# Fitting an antibody to a helix-turn-helix regulator

The site on this helix-turn-helix transcriptional regulator from Alphaproteobacteria poses a mixed chemical problem. An antibody Fv has to cover a helix that mingles aromatic and charged side chains, while also pairing with the exposed backbone of a nearby turn. All structures and effects on binding described here are computed predictions, not measurements.

Target sequence: MSELERSQQPESGPARNEGDVTLSPRQTECLFWVQEGKSSRDIGVILGVSHRIVERHVFRACQKLGVKTRLQAVIRARTLGIISDPPRSDRRPRYT

Starting Fv: VH: QVQLQQSDAELVKPGASVKISCKASGYTFTDYGIHWVKQKPEQGLEWIGYIQPDNGVTKYNEKFKGKATLTADKSSSTAYMQLNSLTSEDSAVYFCKMIGGGYWGQGTTLTVSS VL: DIVMTQSQKFMSTSLGNRVSVTCKASQNVYFFLAWFQQKPGQSPKTLIYSASNRFSGVPDRFTGSGSGTDFTLTINNVQSEDLAEYFCQQSYSFPLTFGGGTKLEIK

Backbone model:
């Protein structure tokens, strides 16, 4: 892991006297597509990265959110307002 | 530190093929895909497609299916775009771009001239 | 395909001013919007990704805002090196599409 990757990504949103969870922009992108039912391989195609990078982001998002599964991470992230409601099905991204 | 070095400008005849290269350095080549983008004078930017070197997966803009073929060589950290059946409409500057990192190659000018 | 519209093709300003470049998507692209800068004779450079996140090395005077269909790149305290063309791009849906560009001129 490079020293740049070890330097924490910027926190999103201000912390106001609280222990708020802050996800990196890349972690947030991955969870957006997880809520759409996309696999790590599908997300890799959509975002143009290896599925290993996607899985790392999802894993770290789960750690930050205090949950064990990617579904739980999506639910928690939506509850915290980190990600919004899923898109309407008639406008789904083409991922093939 | 991240660098995408593209092959030199090409002058070719109509009907020929060309293969443009994009050599990556300064990062793990298989972690991030490579976009290819076309820029014609006065026509802006068009996305051609991308390739993920890890597994060879490609996506193409439908407009460029049959025109462009994207490949990658992990051992040399190099992505390639082959353009076939060239016409004057293919004359443009072509860029490669690292996905996720936001880095662009310097561009390769293709001139198709009789 | 998602059409990205930059309604102003040209903008003129003076050094030190604030300018805003707008970009409108034909449908919801959420936060999947990037901004690029291209100076004459050069390749594009990434300024902003995910609507509001500055790419490494981009000066703080560049800020991105908006979500959904309406996006803005704001350049505060315009400098002479900001003479360039600015493009938005959506990455929500394939094919990826760019705006038509906005050329910024410095008086």
């Amino acid at each position: 892991m490079s020293e740049l990757e070890r330097s924490q990504q910027p926190e999103s949103g201000p912390a106001r006297n609280e222990g708020d969870v802050t996800l990196s922009p890349r972690q947030t992108e991955c969870l957006f597509w997880v809520q759409e039912g996309k696999s790590s391989r599908d997300i890799g195609v959509i975002l143009g990265v290896s599925h290993r990078i996607v899985e790392r982001h999802v894993f770290r998002a789960c750690q930050k959110l205090g949950v064990k599964t990617r579904l739980q991470a999506v639910i928690r992230a939506r509850t915290l307002g980190i990600i919004s409601d899923p898109p309407r099905s008639d406008r789904r991204p083409r991922y093939t | 530190q991240v660098q995408l070095q593209q092959s030199d400008a090409e002058l070719v005849k109509p009907g020929a093929s060309v293969k443009i290269s994009c050599k990556a350095s300064g990062y793990t080549f298989t972690d991030y895909g490579i976009h290819w983008v076309k820029q014609k004078p006065e026509q802006g930017l068009e996305w051609i497609g991308y390739i993920q070197p890890d597994n060879g997966v490609t996506k193409y803009n439908e407009k460029f299916k049959g025109k462009a073929t994207l490949t990658a060589d992990k051992s040399s950290s190099t992505a390639y775009m082959q353009l076939n059946s060239l016409t004057s409409e293919d004359s443009a500057v072509y860029f490669c771009k690292m996905i996720g990192g936001g880095y662009w190659g310097q561009g390769t000018t293709l001139t198709v001239s009789s | 395909d998602i059409v990205m519209t930059q309604s102003q093709k040209f903008m003129s300003t003076s050094l030190g001013n604030r300018v805003s470049v707008t970009c409108k998507a034909s449908q919801n692209v959420y936060f999947f919007l990037a901004w690029f800068q291209q100076k004459p004779g050069q390749s594009p450079k990434t300024l902003i990704y995910s609507a509001s996140n500055r790419f490494s090395g981009v000066p703080d005077r560049f800020t991105g805002s908006g979500s959904g269909t309406d996006f803005t790149l704001t350049i505060n305290n315009v400098q002479s090196e900001d003479l360039a063309e600015y493009f938005c791009q959506q990455s929500y849906s394939f094919p990826l599409t760019f705006g038509g560009g906005t050329k910024l001129e410095i008086k």

Numbering is sequential along each chain. At the start, VL aromatics lie against target Phe32 and Trp33, while VH hydrogen-bonds to the backbone of target Val45, Gly48 and Ser50 and forms salt bridges with target Arg52.

## 1. VH Ile99 to Thr, VL Phe55 to Ala

VH Ile99 rests against target Gly48, while VL Phe55 has no persistent contact. The sequence containing Thr99 and Ala55 is predicted to bind much more tightly and becomes the running best.

Thr99 keeps the packing and adds a hydrogen bond to the Gly48 backbone, although VH Gly100 loses its bond to target Arg26. Ala55 stays clear of the target. Satisfying a backbone group with a hydroxyl plausibly explains the gain, but neither mutation is tested alone.

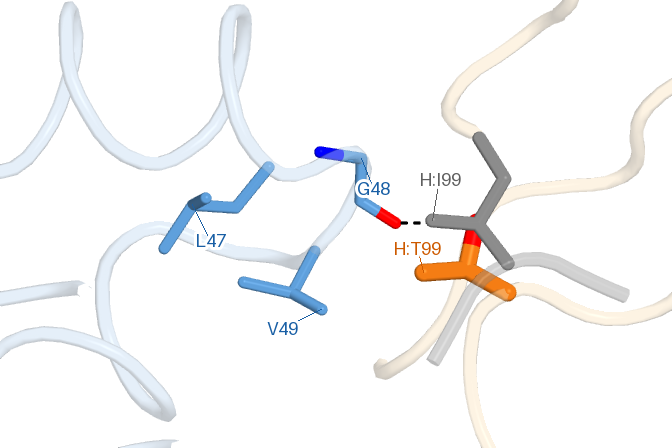
VH Ile99 to Thr beside target Leu47, Gly48 and Val49, with the old side chain gray, the new one orange and the target blue. Dashes in these pictures mark polar contacts in a single prediction; some don't hold up in repeat predictions, and the text doesn't count them.

## 2. VL Tyr49 to Trp, VL Ser50 to Glu

VL Tyr49 lies on target Pro25 and Arg26, and VL Ser50 hydrogen-bonds to target Glu29. Under these mutations, the modelled interface becomes much weaker.

No reliable binding geometry emerges. Glu50 would face another carboxylate, and the larger indole may crowd the helix.

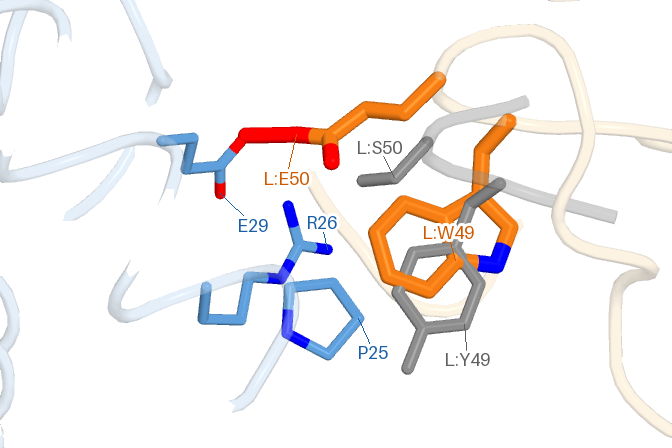
VL Tyr49 to Trp and Ser50 to Glu, with target Pro25, Arg26 and Glu29.

## 3. VH Asp54 to Glu, VL Phe32 to Ile

VH Asp54 touches target Ser50 and pairs with target Arg52, while VL Phe32 nestles against target Glu29, Phe32 and Trp33. The predicted effect on binding is strongly negative.

The mutant's position on the target is uncertain. Glu preserves the charge but lengthens its reach, and branched Ile probably substitutes poorly for a flat ring.

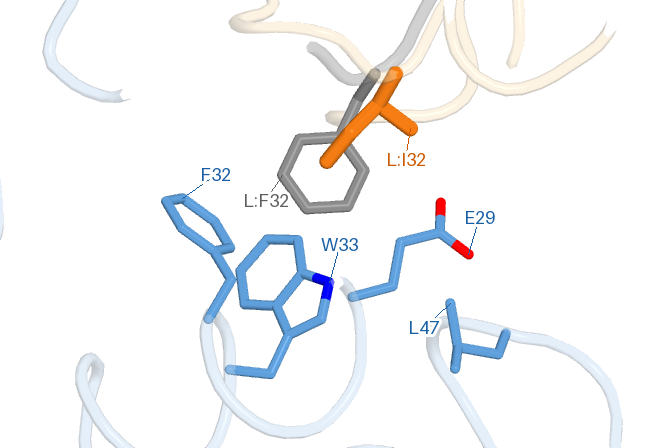
VL Phe32 to Ile, with target Glu29, Phe32, Trp33 and Leu47.

## 4. VL Tyr30 to Asn, VL Asn53 to Ala

VL Tyr30 contacts target Phe32 and Pro87, and VL Asn53 contacts target Pro25. The sequence containing Asn30 and Ala53 is expected to bind about as tightly as the running best, which stays in place.

The Fv shifts on the target. Asn30 retains Phe32 but loses Pro87, and Ala53 still meets Pro25. Both positions seem to tolerate smaller residues, unless their effects cancel.

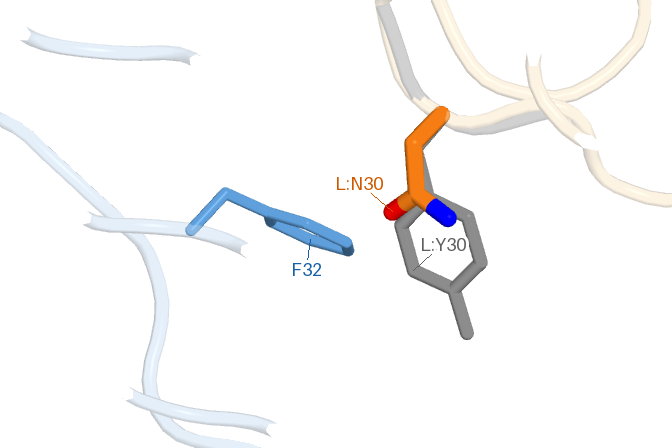
VL Tyr30 to Asn near target Phe32, with the old binder overlaid on the new pose.

## 5. VH Gly33 to Leu, VL Phe32 to Asn

VH Gly33 bonds backbone to backbone with target Gly48, and VL Phe32 sits against the target's aromatic patch. Under these mutations, the computed interface becomes far weaker.

No dependable pose is found. Leucine may obstruct the close approach of the backbones, while a polar amide offers little to the target's rings.

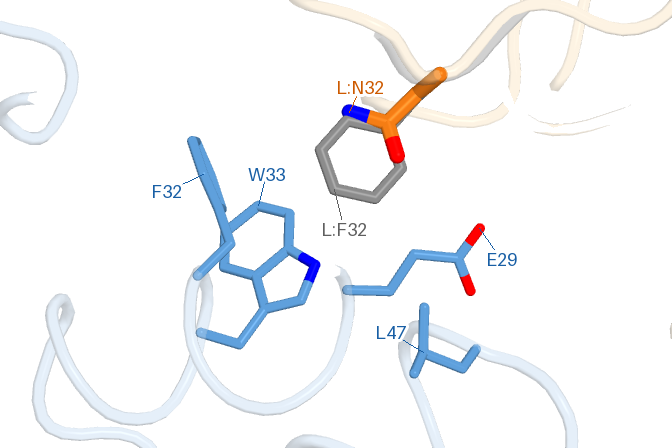
VL Phe32 to Asn, overlaid on the earlier pose with target Glu29, Phe32, Trp33 and Leu47.

## 6. VH Gly101 to Gln, VL Phe32 to Ser

VH Gly101 only grazes target Arg26, whereas VL Phe32 lies against target Glu29, Phe32 and Trp33. The modelled effect on binding is sharply negative.

The mutant cannot be placed with confidence. Serine would leave most of the ring's space empty, a likely cost that obscures any contribution from Gln101.

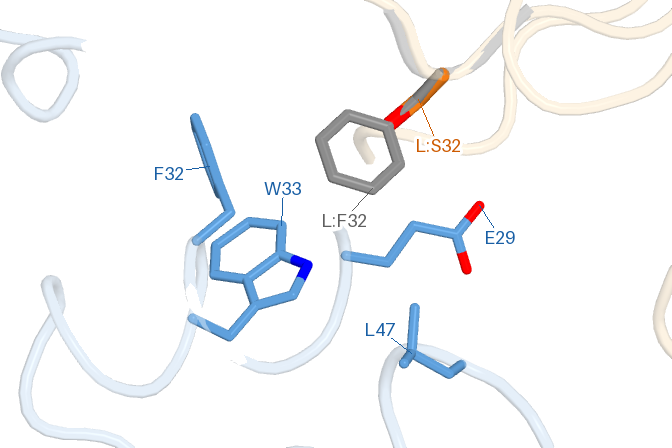
VL Phe32 to Ser, overlaid on the earlier pose with target Glu29, Phe32, Trp33 and Leu47.

## 7. VH Tyr50 to Asp, VH Asp54 to Tyr

VH Tyr50 hydrogen-bonds to the target Val45 backbone and leans on target Gly48, while VH Asp54 pairs with target Arg52. The sequence containing this swap is predicted to bind much more loosely.

Its pose is unresolved. The loop keeps its composition, but Asp50 is probably too short to reach the backbone, and Tyr54 cannot form a salt bridge.

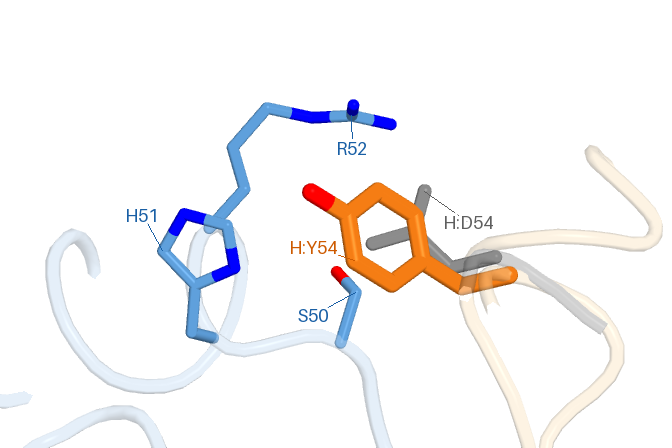
VH Asp54 to Tyr, with target Ser50, His51 and Arg52.

## 8. VH Gly33 to Asn, VL Phe32 to Trp

VH Gly33 pairs with the target Gly48 backbone, and VL Phe32 abuts target Phe32 and Trp33. Under these mutations, the interface is expected to become much weaker.

No trustworthy arrangement results. Both mutations add bulk where the partners already meet closely, so crowding at either could be responsible.

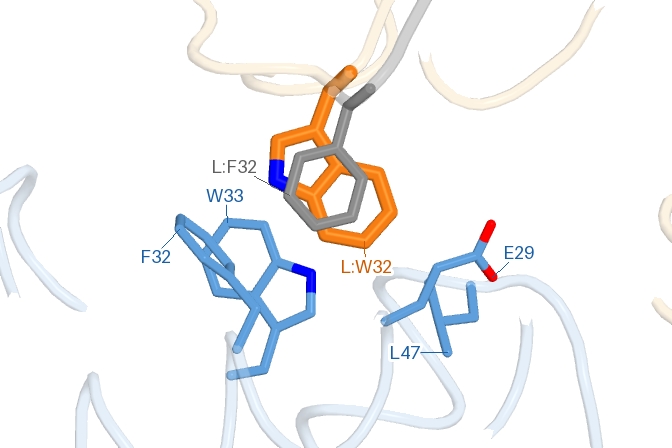
VL Phe32 to Trp, with target Glu29, Phe32, Trp33 and Leu47.

## 9. VL Tyr92 to Val, VL Phe94 to Ile

VL Tyr92 covers target Phe32 and Trp33, and VL Phe94 covers target Val45 and Ile46. The computed effect on binding is strongly negative.

The complex has no well-defined geometry. Both replacements are hydrophobic, which suggests that the reach and shape of at least one ring also matter.

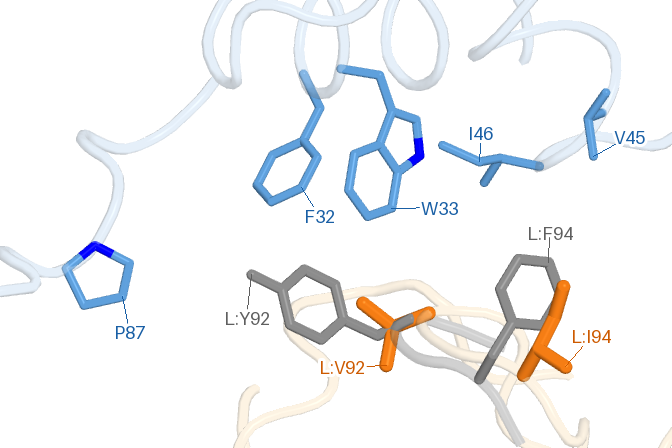
VL Tyr92 to Val and Phe94 to Ile, with target Phe32, Trp33, Val45, Ile46 and Pro87.

## 10. VH Gly56 to Asp, VH Gly101 to Pro

VH Gly56 makes no lasting contact, and VH Gly101 brushes target Arg26. The sequence containing Asp56 and Pro101 is predicted to bind more tightly and becomes the running best.

The contacts are essentially unchanged and do not explain the gain. Proline may stiffen CDR-H3 in a useful shape, though Asp56 could also contribute.

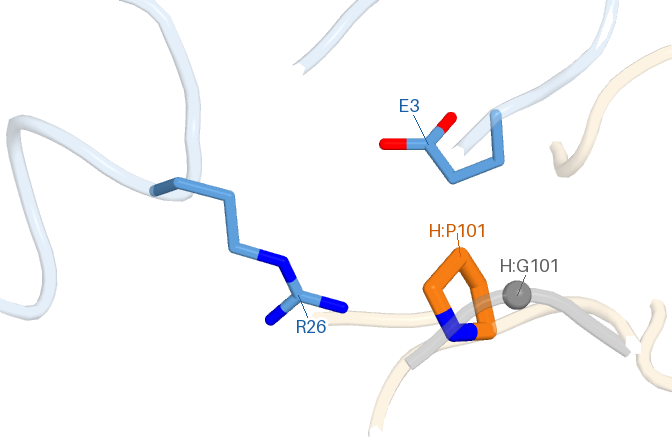
VH Gly101 to Pro, with target Glu3 and Arg26.

## 11. VH Pro101 to Ala, VL Phe94 to Ile

VH Pro101 skims target Arg26, and VL Phe94 rests on target Val45 and Ile46. Under these mutations, the modelled interface becomes far weaker.

Neither new residue maintains contact, and VH Tyr50 loses its hydrogen bond to the Val45 backbone. Ile94 appears in mutant 9 too, suggesting that the ring helps secure this edge, although losing proline may add to the cost.

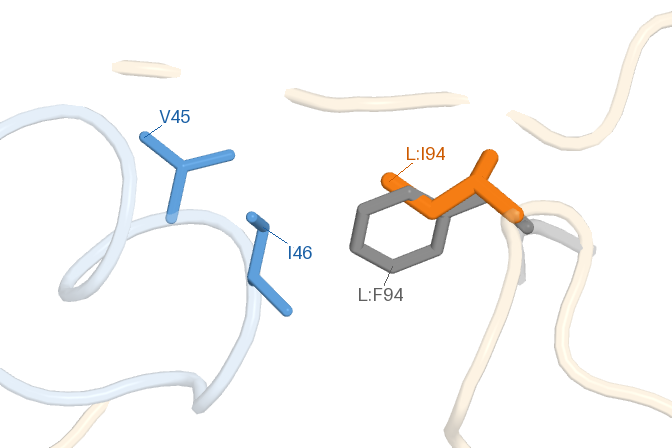
VL Phe94 to Ile, with target Val45 and Ile46.

## 12. VH Gly33 to Ser, VL Arg54 to Ala

VH Gly33 hydrogen-bonds to target Gly48 through its backbone, while VL Arg54 has no regular contact. The predicted effect on binding is strongly negative.

Ser33 keeps that bond and gains further hydrogen bonding and packing with Gly48, and Ala54 stays off the target. These contacts do not account for the loss. Even a small side chain may strain position 33, consistent with the Leu and Asn mutants, or Arg54 may support its own loop.

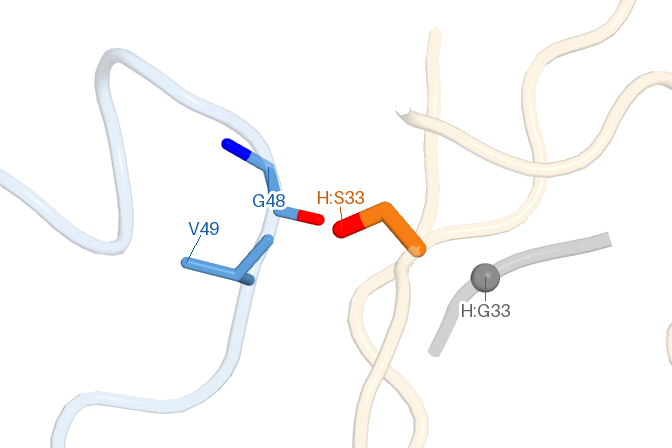
VH Gly33 to Ser, with target Gly48 and Val49.

## 13. VL Ser50 to Trp, VL Asn53 to Met

VL Ser50 hydrogen-bonds to target Glu29, and VL Asn53 touches target Pro25. The sequence containing Trp50 and Met53 is expected to bind much more loosely.

No convincing pose appears. Like Glu in mutant 2, Trp replaces a compact hydroxyl with something larger, so position 50 may need a small donor. Met53 could add crowding.

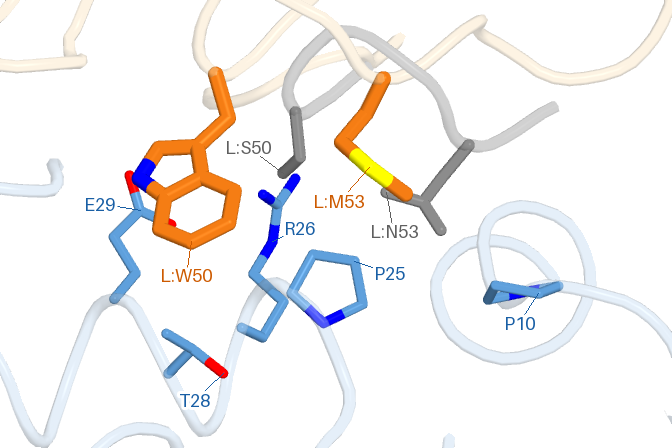
VL Ser50 to Trp and Asn53 to Met, with target Pro25, Arg26, Thr28 and Glu29.

## 14. VH Asp31 to Asn, VH Pro101 to Phe

VH Asp31 bonds to the target Ser50 backbone, contacts target Ile53 and forms a salt bridge with target Arg52. VH Pro101 lightly touches target Arg26. Under these mutations, the computed interface becomes weaker.

Asn31 keeps everything but the salt bridge, Phe101 remains marginal, and VH Thr99 gains a bond to the target Leu47 backbone. The missing charge is a likely cause, alongside the loss of proline.

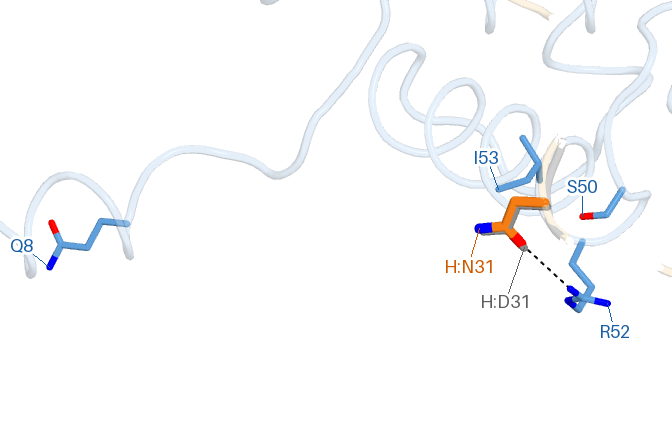
VH Asp31 to Asn, with target Ser50, Arg52 and Ile53.

## 15. VH Tyr32 to Arg, VL Ser56 to His

VH Tyr32 lies against target Val49, while VL Ser56 has no stable contact. The modelled effect on binding is negative.

Arg32 gives up that packing and sits near target Arg26, which loses contact with VL Tyr49. His56 does not engage the target. Repulsion between the arginines probably contributes.

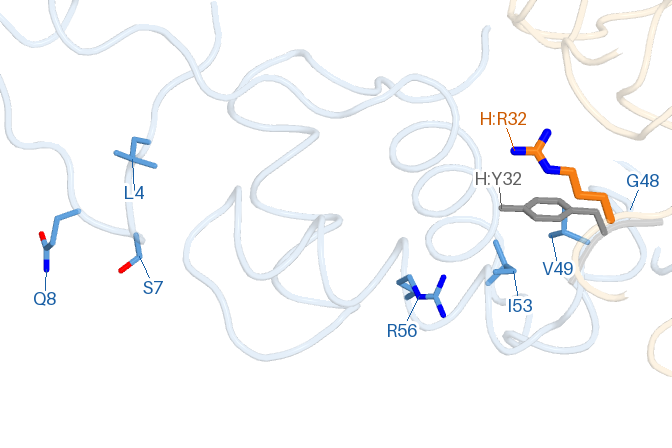
VH Tyr32 to Arg, with target Leu4, Gly48, Val49, Ile53 and Arg56.

## 16. VH Gln52 to Leu, VL Asn53 to Ala

VH Gln52 rests on target Val49 and Ser50, and VL Asn53 on target Pro25. The sequence containing Leu52 and Ala53 is predicted to bind more tightly and becomes the running best.

Both keep their partners, though VL Phe94 loses touch with target Val45. Nonpolar side chains plausibly suit valine and proline better than amides do. Ala53 also appears in the neutral mutant 4, which hints at Leu52 without isolating it.

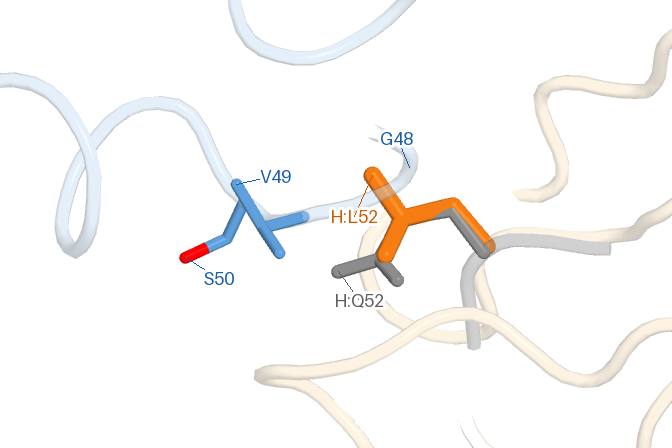
VH Gln52 to Leu, with target Gly48, Val49 and Ser50.

## 17. VL Phe32 to Tyr, VL Ser52 to Gly

VL Phe32 contacts target Glu29, Phe32 and Trp33, while VL Ser52 has no consistent partner. Under these mutations, the interface is predicted to become much weaker.

Tyr32 retains the packing and adds hydrogen bonds to Trp33 and the Glu29 backbone, and Gly52 makes no lasting contact. The contacts alone leave the loss unexplained. A snug site may accommodate the hydroxyl poorly, or glycine may loosen CDR-L2.

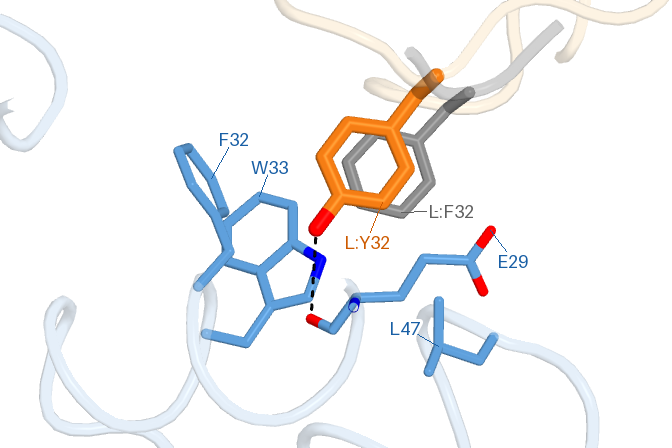
VL Phe32 to Tyr, with target Glu29, Phe32, Trp33 and Leu47.

## The resulting design

Mutant 16 is the best overall, with a confidently modelled interface and much tighter predicted binding than the start. It carries VH Gln52 to Leu, Gly56 to Asp, Ile99 to Thr and Gly101 to Pro, plus VL Asn53 to Ala and Phe55 to Ala.

Final Fv: VH: QVQLQQSDAELVKPGASVKISCKASGYTFTDYGIHWVKQKPEQGLEWIGYILPDNDVTKYNEKFKGKATLTADKSSSTAYMQLNSLTSEDSAVYFCKMTGPGYWGQGTTLTVSS VL: DIVMTQSQKFMSTSLGNRVSVTCKASQNVYFFLAWFQQKPGQSPKTLIYSASARASGVPDRFTGSGSGTDFTLTINNVQSEDLAEYFCQQSYSFPLTFGGGTKLEIK

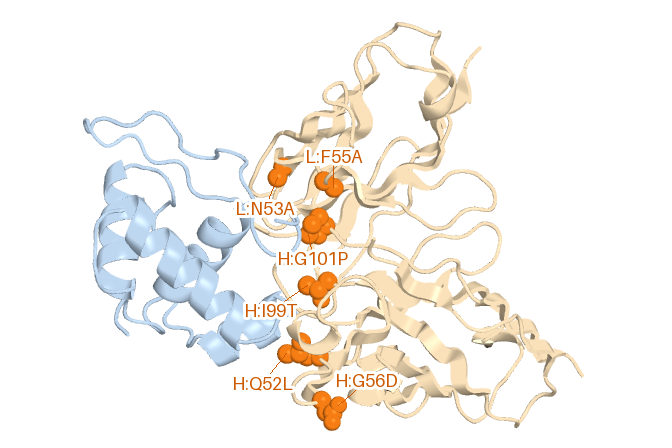
The final complex, with the target pale blue, the binder pale orange and side chains that differ from the start as orange spheres.

## What this target wants

Because every mutation comes in a pair, these preferences are inferences. Along the target's turn, the predictions favor glycine at VH 33 and hydroxyls at VH Tyr50 and Thr99 to meet the exposed backbone. They favor VH Tyr32 and Leu52 against target Val49, and aspartates at VH 31 and 54 facing target Arg52. VH Asp56, VH Pro101 and VL Ala55 accompany gains without making substantial contact.

On the helices, they favor VL Phe32 and Tyr92 against target Phe32 and Trp33, VL Phe94 against target Ile46, VL Tyr49 over target Pro25 and Arg26, and a small donor at VL 50 for target Glu29. VL 30 and 53 appear more forgiving of smaller residues.

The predictions disfavor like charges near target Arg26 or Glu29, branched aliphatics in place of the VL rings, and any tested replacement of VH Gly33 or VL Phe32, even one that adds hydrogen bonds.